Nanobody substitutions against a Puccinia SWIM-type domain-containing protein

The nanobody covers a surface of loops, helix and strand on its target, a SWIM-type domain-containing protein from Puccinia. This patch offers an acidic loop, neighbouring phenylalanine and arginine side chains on a helix, and strands with both charged and nonpolar residues. All structures and binding effects here are predicted from modelled interfaces, not measured.

Target sequence: MAFSLETGDDDNAFEVIFNRQLEQIDSTELTDQQIHALHVICGPDILLASLELLDHKAVRKLVLKNGQALYEVQGNEAIYHVQLGFKDSCTCRTFIDGVIIKGRQTMCAHLLAVRIGFRLGSIETQEISLENLVTIFSGS

Starting nanobody: EVQLVESGGGLVQAGGSLRLSCVASGITGKILAIAWYRQPPGNERDWVATITLGNPALADSVKGRFTVSRDNAKNTLYLQMNSLEPEDTATYYCWDEDRDIWGQGTLVTVSS

In silico complex, binder last:
Amino acid sequence: MAFSLETGDDDNAFEVIFNRQLEQIDSTELTDQQIHALHVICGPDILLASLELLDHKAVRKLVLKNGQALYEVQGNEAIYHVQLGFKDSCTCRTFIDGVIIKGRQTMCAHLLAVRIGFRLGSIETQEISLENLVTIFSGS
Amino acid sequence: EVQLVESGGGLVQAGGSLRLSCVASGITGKILAIAWYRQPPGNERDWVATITLGNPALADSVKGRFTVSRDNAKNTLYLQMNSLEPEDTATYYCWDEDRDIWGQGTLVTVSS
């Protein structure tokens, strides 16, 4: 008998639950209830790391003239980039390994910090030129 | 259903001022982020400004001339445009970033 693994259903359920918790964030600060819910959904290590990134102002939004956006997250050892869209992405190893292995992890601290920070309105925005954006992806 | 309606556009001479309004209706929650975009005649849509719960941001081309503000009691966002230049001629749109909803636009014409 052959097993068939369908990881898409688990990912879709996580995404729905996660998005519903994000939608409840509607002020500049998280409530204790919201922190607890995110702790349960995302796990304590990722949540703590994401909140530390926000507290240290490590996240900023880079916007092109046409309005396309890329998030920059200053980590301890490197700078990471997050994109939001149909499928969110991060350049960090935790996210890349999670995507490759499937089901090991559905979130990284950088992506979570961006999603929470967007809801809180705590992310500063900076316009960036297309030339600088190309440099980020070609040499960084 | 959420709707965004822009108003306040018109004809103005260079150096003049206009204030655009974006009125949101049908809101069942808060508006987290509203952006102003503009589309010059025959050109692509450009980002002008964003206002969030916390921090406003403006495109480099309008810094010092434009400001953004919000009136939460009226569910209205404003774009104050000063020292207008002919290059500011465009249709101006507001966009609810969280909901991905656009207004219909309001035309601003700056004559030289």
């Amino acid at each position: 008998m052959a097993f068939s693994l369908e990881t898409g259903d688990d990912d879709n359920a996580f995404e729905v639950i996660f998005n519903r918790q994000l939608e409840q964030i509607d002020s500049t600060e998280l409530t204790d209830q919201q922190i607890h819910a995110l702790h349960v959904i995302c796990g304590p290590d990722i949540l703590l790391a994401s909140l530390e990134l926000l507290d240290h102002k490590a996240v900023r939004k880079l916007v092109l003239k046409n309005g396309q956006a890329l998030y920059e997250v200053q980590g301890n050892e490197a700078i990471y980039h997050v994109q939001l869209g149909f499928k969110d992405s991060c350049t960090c190893r935790t996210f890349i390994d999670g995507v490759i292995i499937k089901g090991r992890q559905t979130m990284c601290a950088h992506l979570l910090a961006v999603r929470i920070g967007f809801r809180l309105g705590s992310i500063e925005t900076q316009e960036i030129s297309l030339e600088n954006l190309v440099t980020i992806f070609s040499g960084s | 259903e959420v709707q965004l309606v822009e108003s306040g556009g018109g004809l103005v001479q260079a150096g003049g001022s206009l204030r655009l309004s974006c009125v949101a209706s049908g809101i069942t929650g808060k508006i987290l982020a509203i952006a102003w975009y503009r589309q010059p005649p025959g050109n692509e849509r450009d980002w002008v400004a964003t206002i969030t719960l916390g921090n406003p941001a403006l495109a480099d081309s309008v810094k010092g001339r434009f400001t953004v503000s919000r009136d939460n009691a009226k569910n209205t966002l404003y774009l104050q445009m000063n020292s207008l230049e002919p290059e500011d001629t465009a249709t101006y749109y507001c966009w609810d970033e969280d909901r991905d909803i656009w207004g219909q636009g309001t035309l601003v014409t700056v004559s030289s």

Numbering is sequential along each chain, not by an antibody scheme. All substitutions are in the binder. Each variant is built from and compared with the working design, the best so far.

1. How does K30L affect the favourability of binding? Prediction: It goes down sharply. In CDR1, binder K30 rests against target D26 and hydrogen-bonds to its backbone. With leucine, no reliable binding pose emerges, so the contacts cannot establish the cause. The starting nanobody remains the working design.

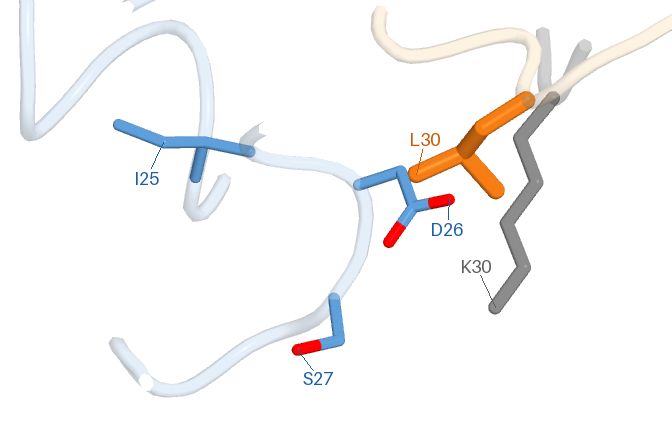
K30L, overlaid on the earlier pose near target I25, D26 and S27, with the old side chain gray, the new one orange and target residues blue. Here and below, any dashes link polar atoms that lie close in one sampled model; the description keeps to bonds found in a majority of the models.

2. Does A59H sacrifice binding strength? Prediction: Yes, a great deal. Binder A59 in CDR2 only grazes target E127, and the histidine variant has no dependable pose. The ring may need more room than this site offers, so alanine stays.

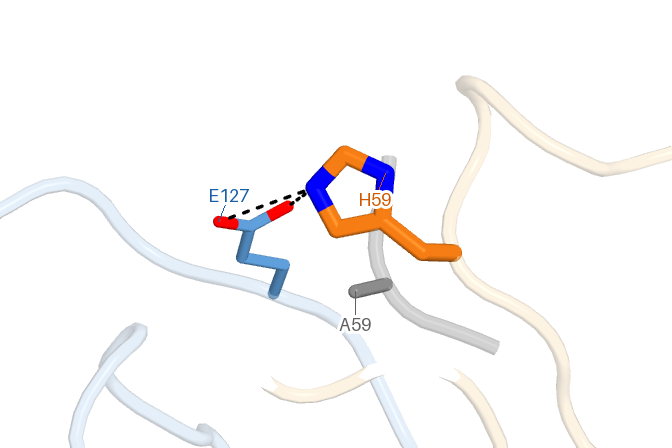
A59H beside target E127.

3. Is L32K a gain or a loss for binding? Prediction: Seemingly a loss. Binder L32 in CDR1 lies against target R119. Lysine keeps that contact, hydrogen-bonds to the same residue's backbone and forms a salt bridge with target D26, but binder A33 loses its packing against target F118. The new polar contacts apparently fail to repay that cost, and leucine stays.

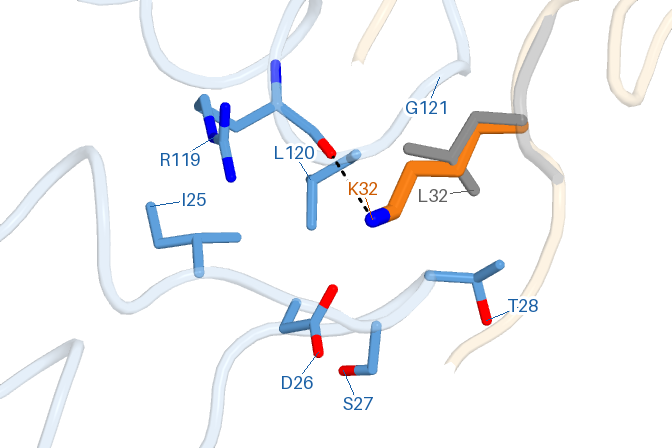
L32K near target D26 and R119, with the old binder overlaid on the new pose.

4. Could K30R + N55S + E97L cost the binder some grip? Prediction: Yes, the grip loosens greatly. Beforehand, binder K30 contacts target D26, binder N55 skims the target's G121–E124 loop, and binder E97 in CDR3 forms a salt bridge with target K61 while touching target F118. The variant cannot be placed reliably and is dropped. Leucine cannot make that salt bridge, a plausible cause, though no substitution is isolated.

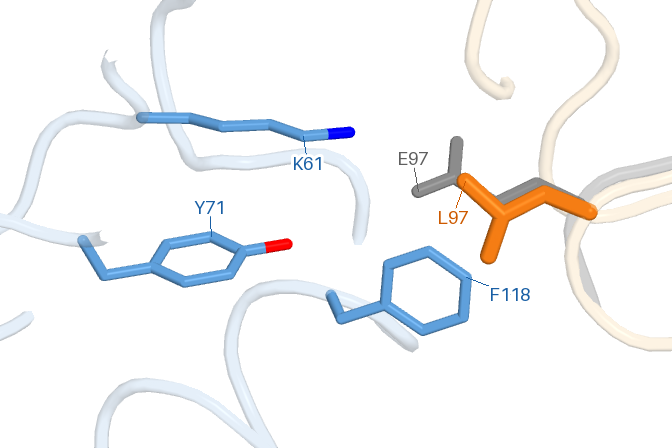
E97L, overlaid on the earlier pose near target K61, Y71 and F118.

5. Would G54R strengthen the binder's grip? Prediction: Yes, it strengthens binding. Binder G54 in CDR2 hardly reaches target G121. Arginine hydrogen-bonds to the backbones of target T28 and L120 and lies against target T28, G121 and S122. Binder T52 also gains packing and a hydrogen bond with target G121. Arginine's length and hydrogen-bond donors probably let it bridge two stretches of the target. G54R enters the working design.

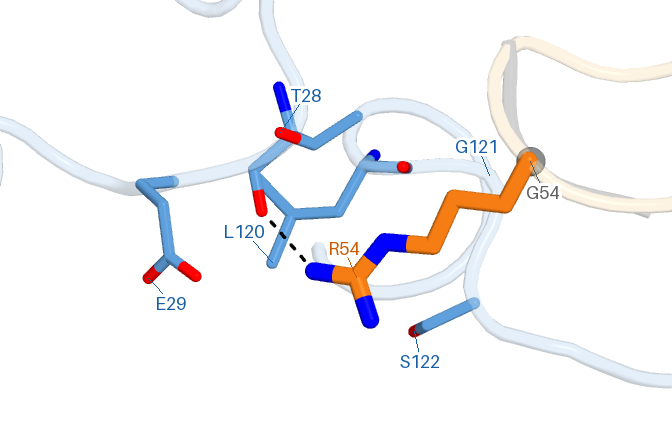
G54R among target T28, L120, G121 and S122.

6. How does G29R affect the favourability of binding? Prediction: It is essentially unaffected. Binder G29 in CDR1 has no steady target contact, while arginine brings its positive charge near target R119. Binder L32 takes over from K30 in packing against target D26. These shifts may offset each other, and the working design is unchanged.

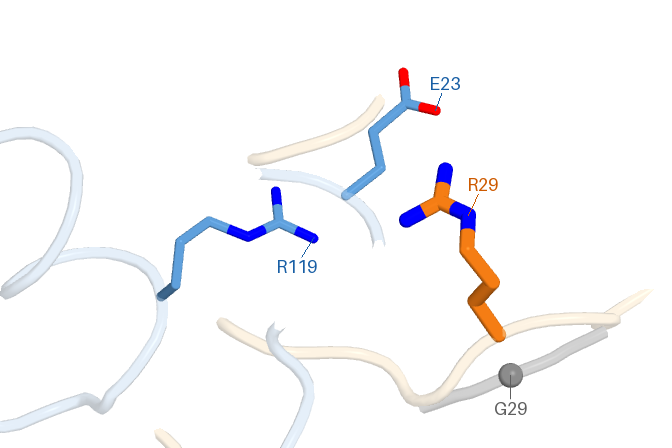
G29R near target E23 and R119.

7. Does R54D + A59S + E97Q sacrifice binding strength? Prediction: Yes, severely. No trustworthy pose remains. Aspartate is probably unable to reproduce binder R54's bonds to the target backbone, glutamine lacks the charge that pairs with target K61, and serine alters a marginal contact with target E127. Their effects cannot be separated, and none is kept.

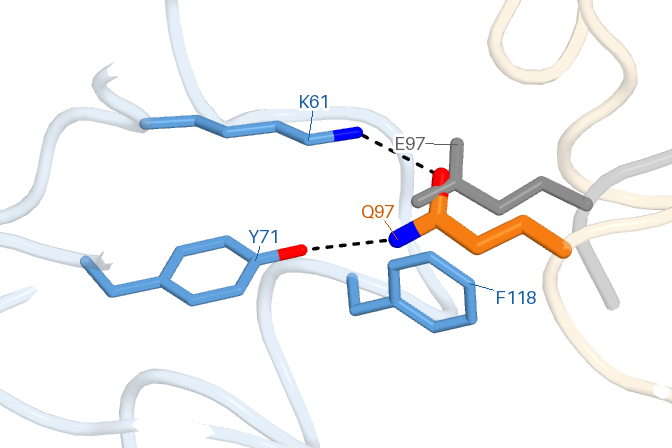
E97Q beside target K61, Y71 and F118.

8. Is R54G + A59L + D98N a gain or a loss for binding? Prediction: Seemingly a large loss. The variant removes the bridging arginine, adds bulk near target E127 and neutralises binder D98, which touches target F118 and forms a salt bridge with target R119. It finds no convincing pose and is dropped. The starting nanobody has a defined interface with G54, so the other substitutions probably contribute.

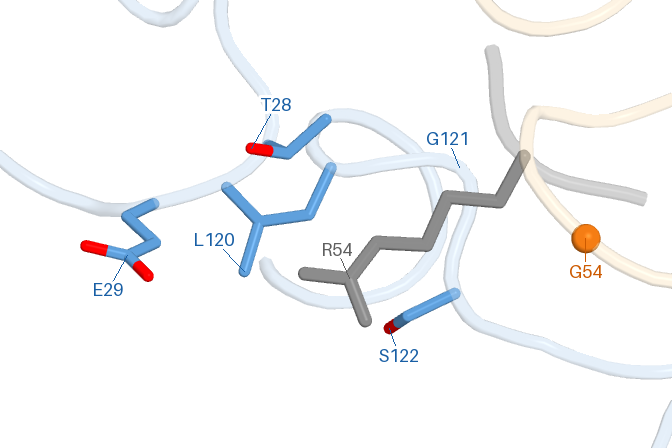
R54G near target T28, L120, G121 and S122.

9. Could K30P cost the binder some grip? Prediction: No, the grip stays about as before. Proline still rests against target D26 but gives up lysine's hydrogen bond. That bond therefore seems dispensable, making its loss a poor explanation for the K30L result. The working design keeps lysine.

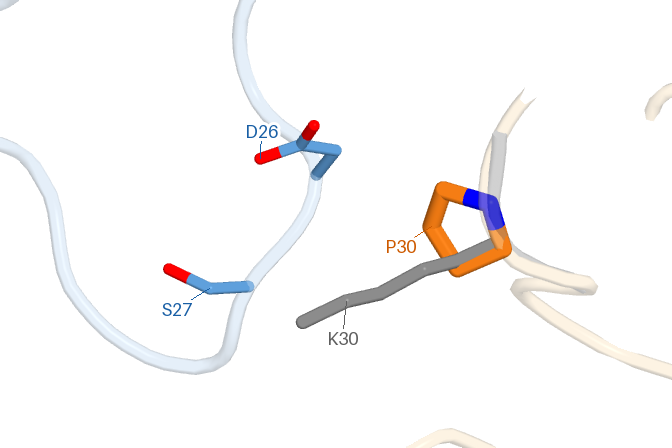
K30P beside target D26 and S27.

10. Would A33S + R54Q + N55H strengthen the grip? Prediction: No, it weakens the grip greatly. In the working design, binder A33 touches target F118, binder R54 bridges target T28 and L120, and binder N55 hydrogen-bonds to the backbone of target G121. The variant has no reliable pose and is set aside. Added polarity beside the phenylalanine, disrupted CDR2 hydrogen bonds or both could be responsible.

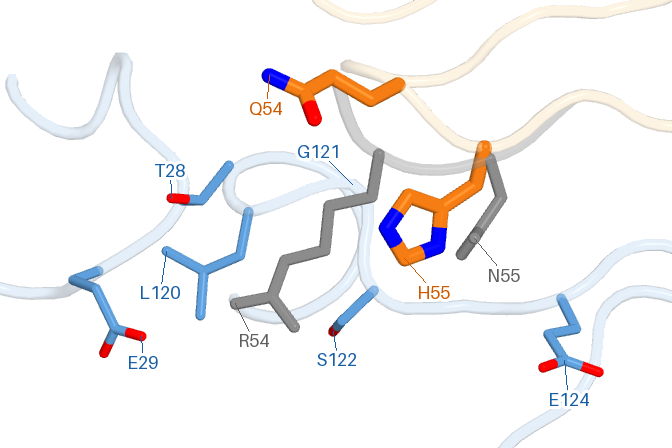
R54Q + N55H, overlaid on the earlier pose near target T28, L120, G121 and E124.

11. How does G29R + K30P + D100R affect the favourability of binding? Prediction: It goes up. As in the single variants, binder R29 sits near target R119 and binder P30 touches target D26. Binder position 100 in CDR3 makes no steady target contact before or after. Binder L32 gains packing against target D26, and binder L53 against target T28. Since G29R and K30P each change little alone, the gain may come from D100R or from the combination, perhaps through loop shape. All three enter the working design.

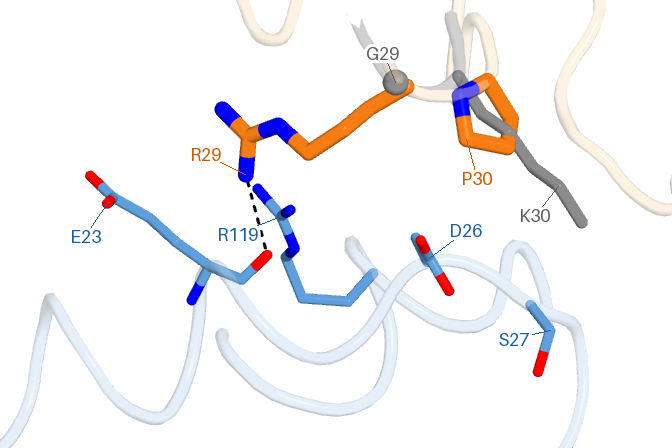
G29R + K30P near target E23, D26, S27 and R119.

12. Does P30R + L32K + L53R sacrifice binding strength? Prediction: Yes, much of it. Binder R30 trades packing for a backbone hydrogen bond with target D26. Binder K32 gains a salt bridge with target D26 and a bond to the backbone of target I25, but places positive charge beside target R119. Binder R53 loses contact with target S27, and binder R54 loses its bonds to target T28 and L120. These disruptions probably outweigh the new bonds, and the variant is dropped.

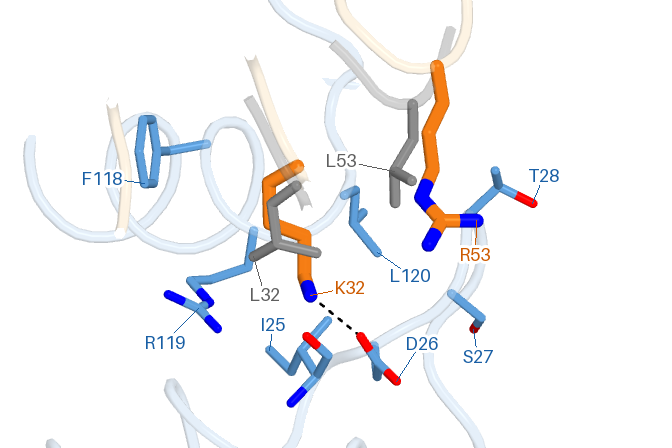
L32K + L53R among target I25, D26, S27, T28 and R119.

13. Is R29K + L32D + R54Y a gain or a loss for binding? Prediction: Seemingly a heavy loss. No dependable pose appears. Lysine preserves the charge near target R119, but aspartate replaces a nonpolar contact beside acidic target D26, and tyrosine is unlikely to match arginine's bonds to the target backbone. The latter two are the likelier causes, though neither is isolated. The working design stands.

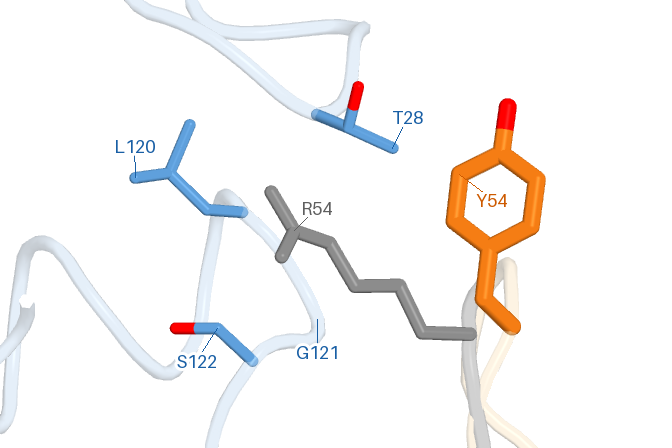
R54Y near target T28, L120, G121 and S122.

14. Could R29V + L53I + N55Q cost the binder some grip? Prediction: Yes, the grip loosens sharply. Valine removes the like charge near target R119 but makes no steady contact. Where binder L53 lies against target S27 and T28, isoleucine only brushes target T28 and R119. Binder Q55 bonds to the backbone of target I123 instead of G121 and touches target E124. Binder L32 and T52 lose packing against target D26 and G121, respectively. Even conservative substitutions may together upset the fit, and none is kept.

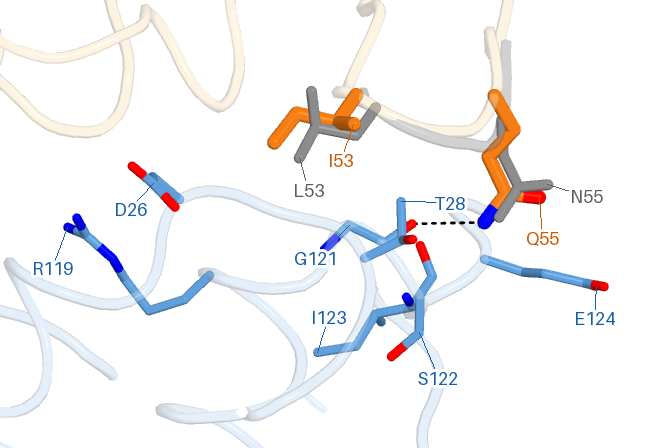
L53I + N55Q near target T28, R119, G121, I123 and E124.

15. Would L58I strengthen the grip? Prediction: No, binding stays roughly where it is. Neither leucine nor isoleucine at this CDR2 position contacts the target steadily, which probably explains the indifference. Leucine stays.

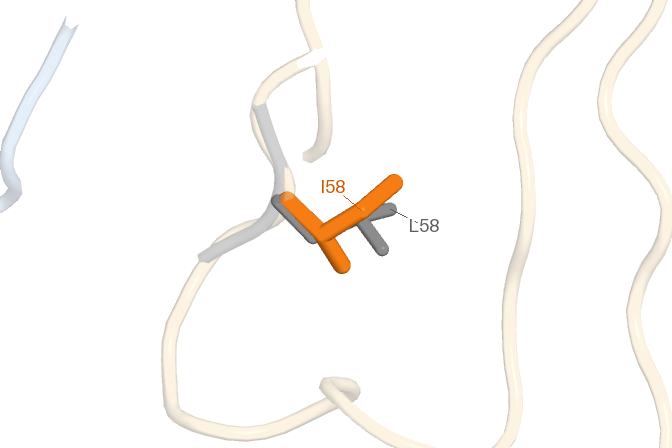
L58I, with no target residue close enough to draw.

The best design is variant 11, carrying G29R + K30P + G54R + D100R. It is predicted to bind far better than the starting nanobody, with a confidently modelled interface.

Final nanobody: EVQLVESGGGLVQAGGSLRLSCVASGITRPILAIAWYRQPPGNERDWVATITLRNPALADSVKGRFTVSRDNAKNTLYLQMNSLEPEDTATYYCWDEDRRIWGQGTLVTVSS

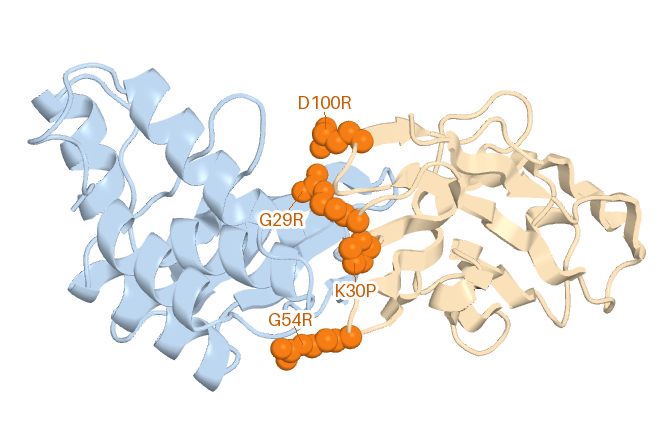
The final complex, with the target pale blue, the binder pale orange and side chains that differ from the start as orange spheres.

The predictions favour a binder that holds the target's D26–T28 and F118–S122 stretches together. The clearest case is arginine at binder position 54, whose long side chain bonds to the backbone of both. Around it, the favoured binder has compact polar T52 and N55 bonding to target G121, and nonpolar L32, A33 and L53 supplying packing. Binder position 30 accepts lysine or proline, but leucine fares poorly.

Acidic binder E97 and D98 complement target K61 and R119 and appear worth keeping, although they are changed only in combinations. Binder Y37, D46, W47, A57 and D60 cover the target's strands and adjoining loop, but their preferences are untested. The predictions argue against lysine at binder position 32 and histidine at 59, and more tentatively against new polar contacts that come at the expense of existing packing or the R54 bridge.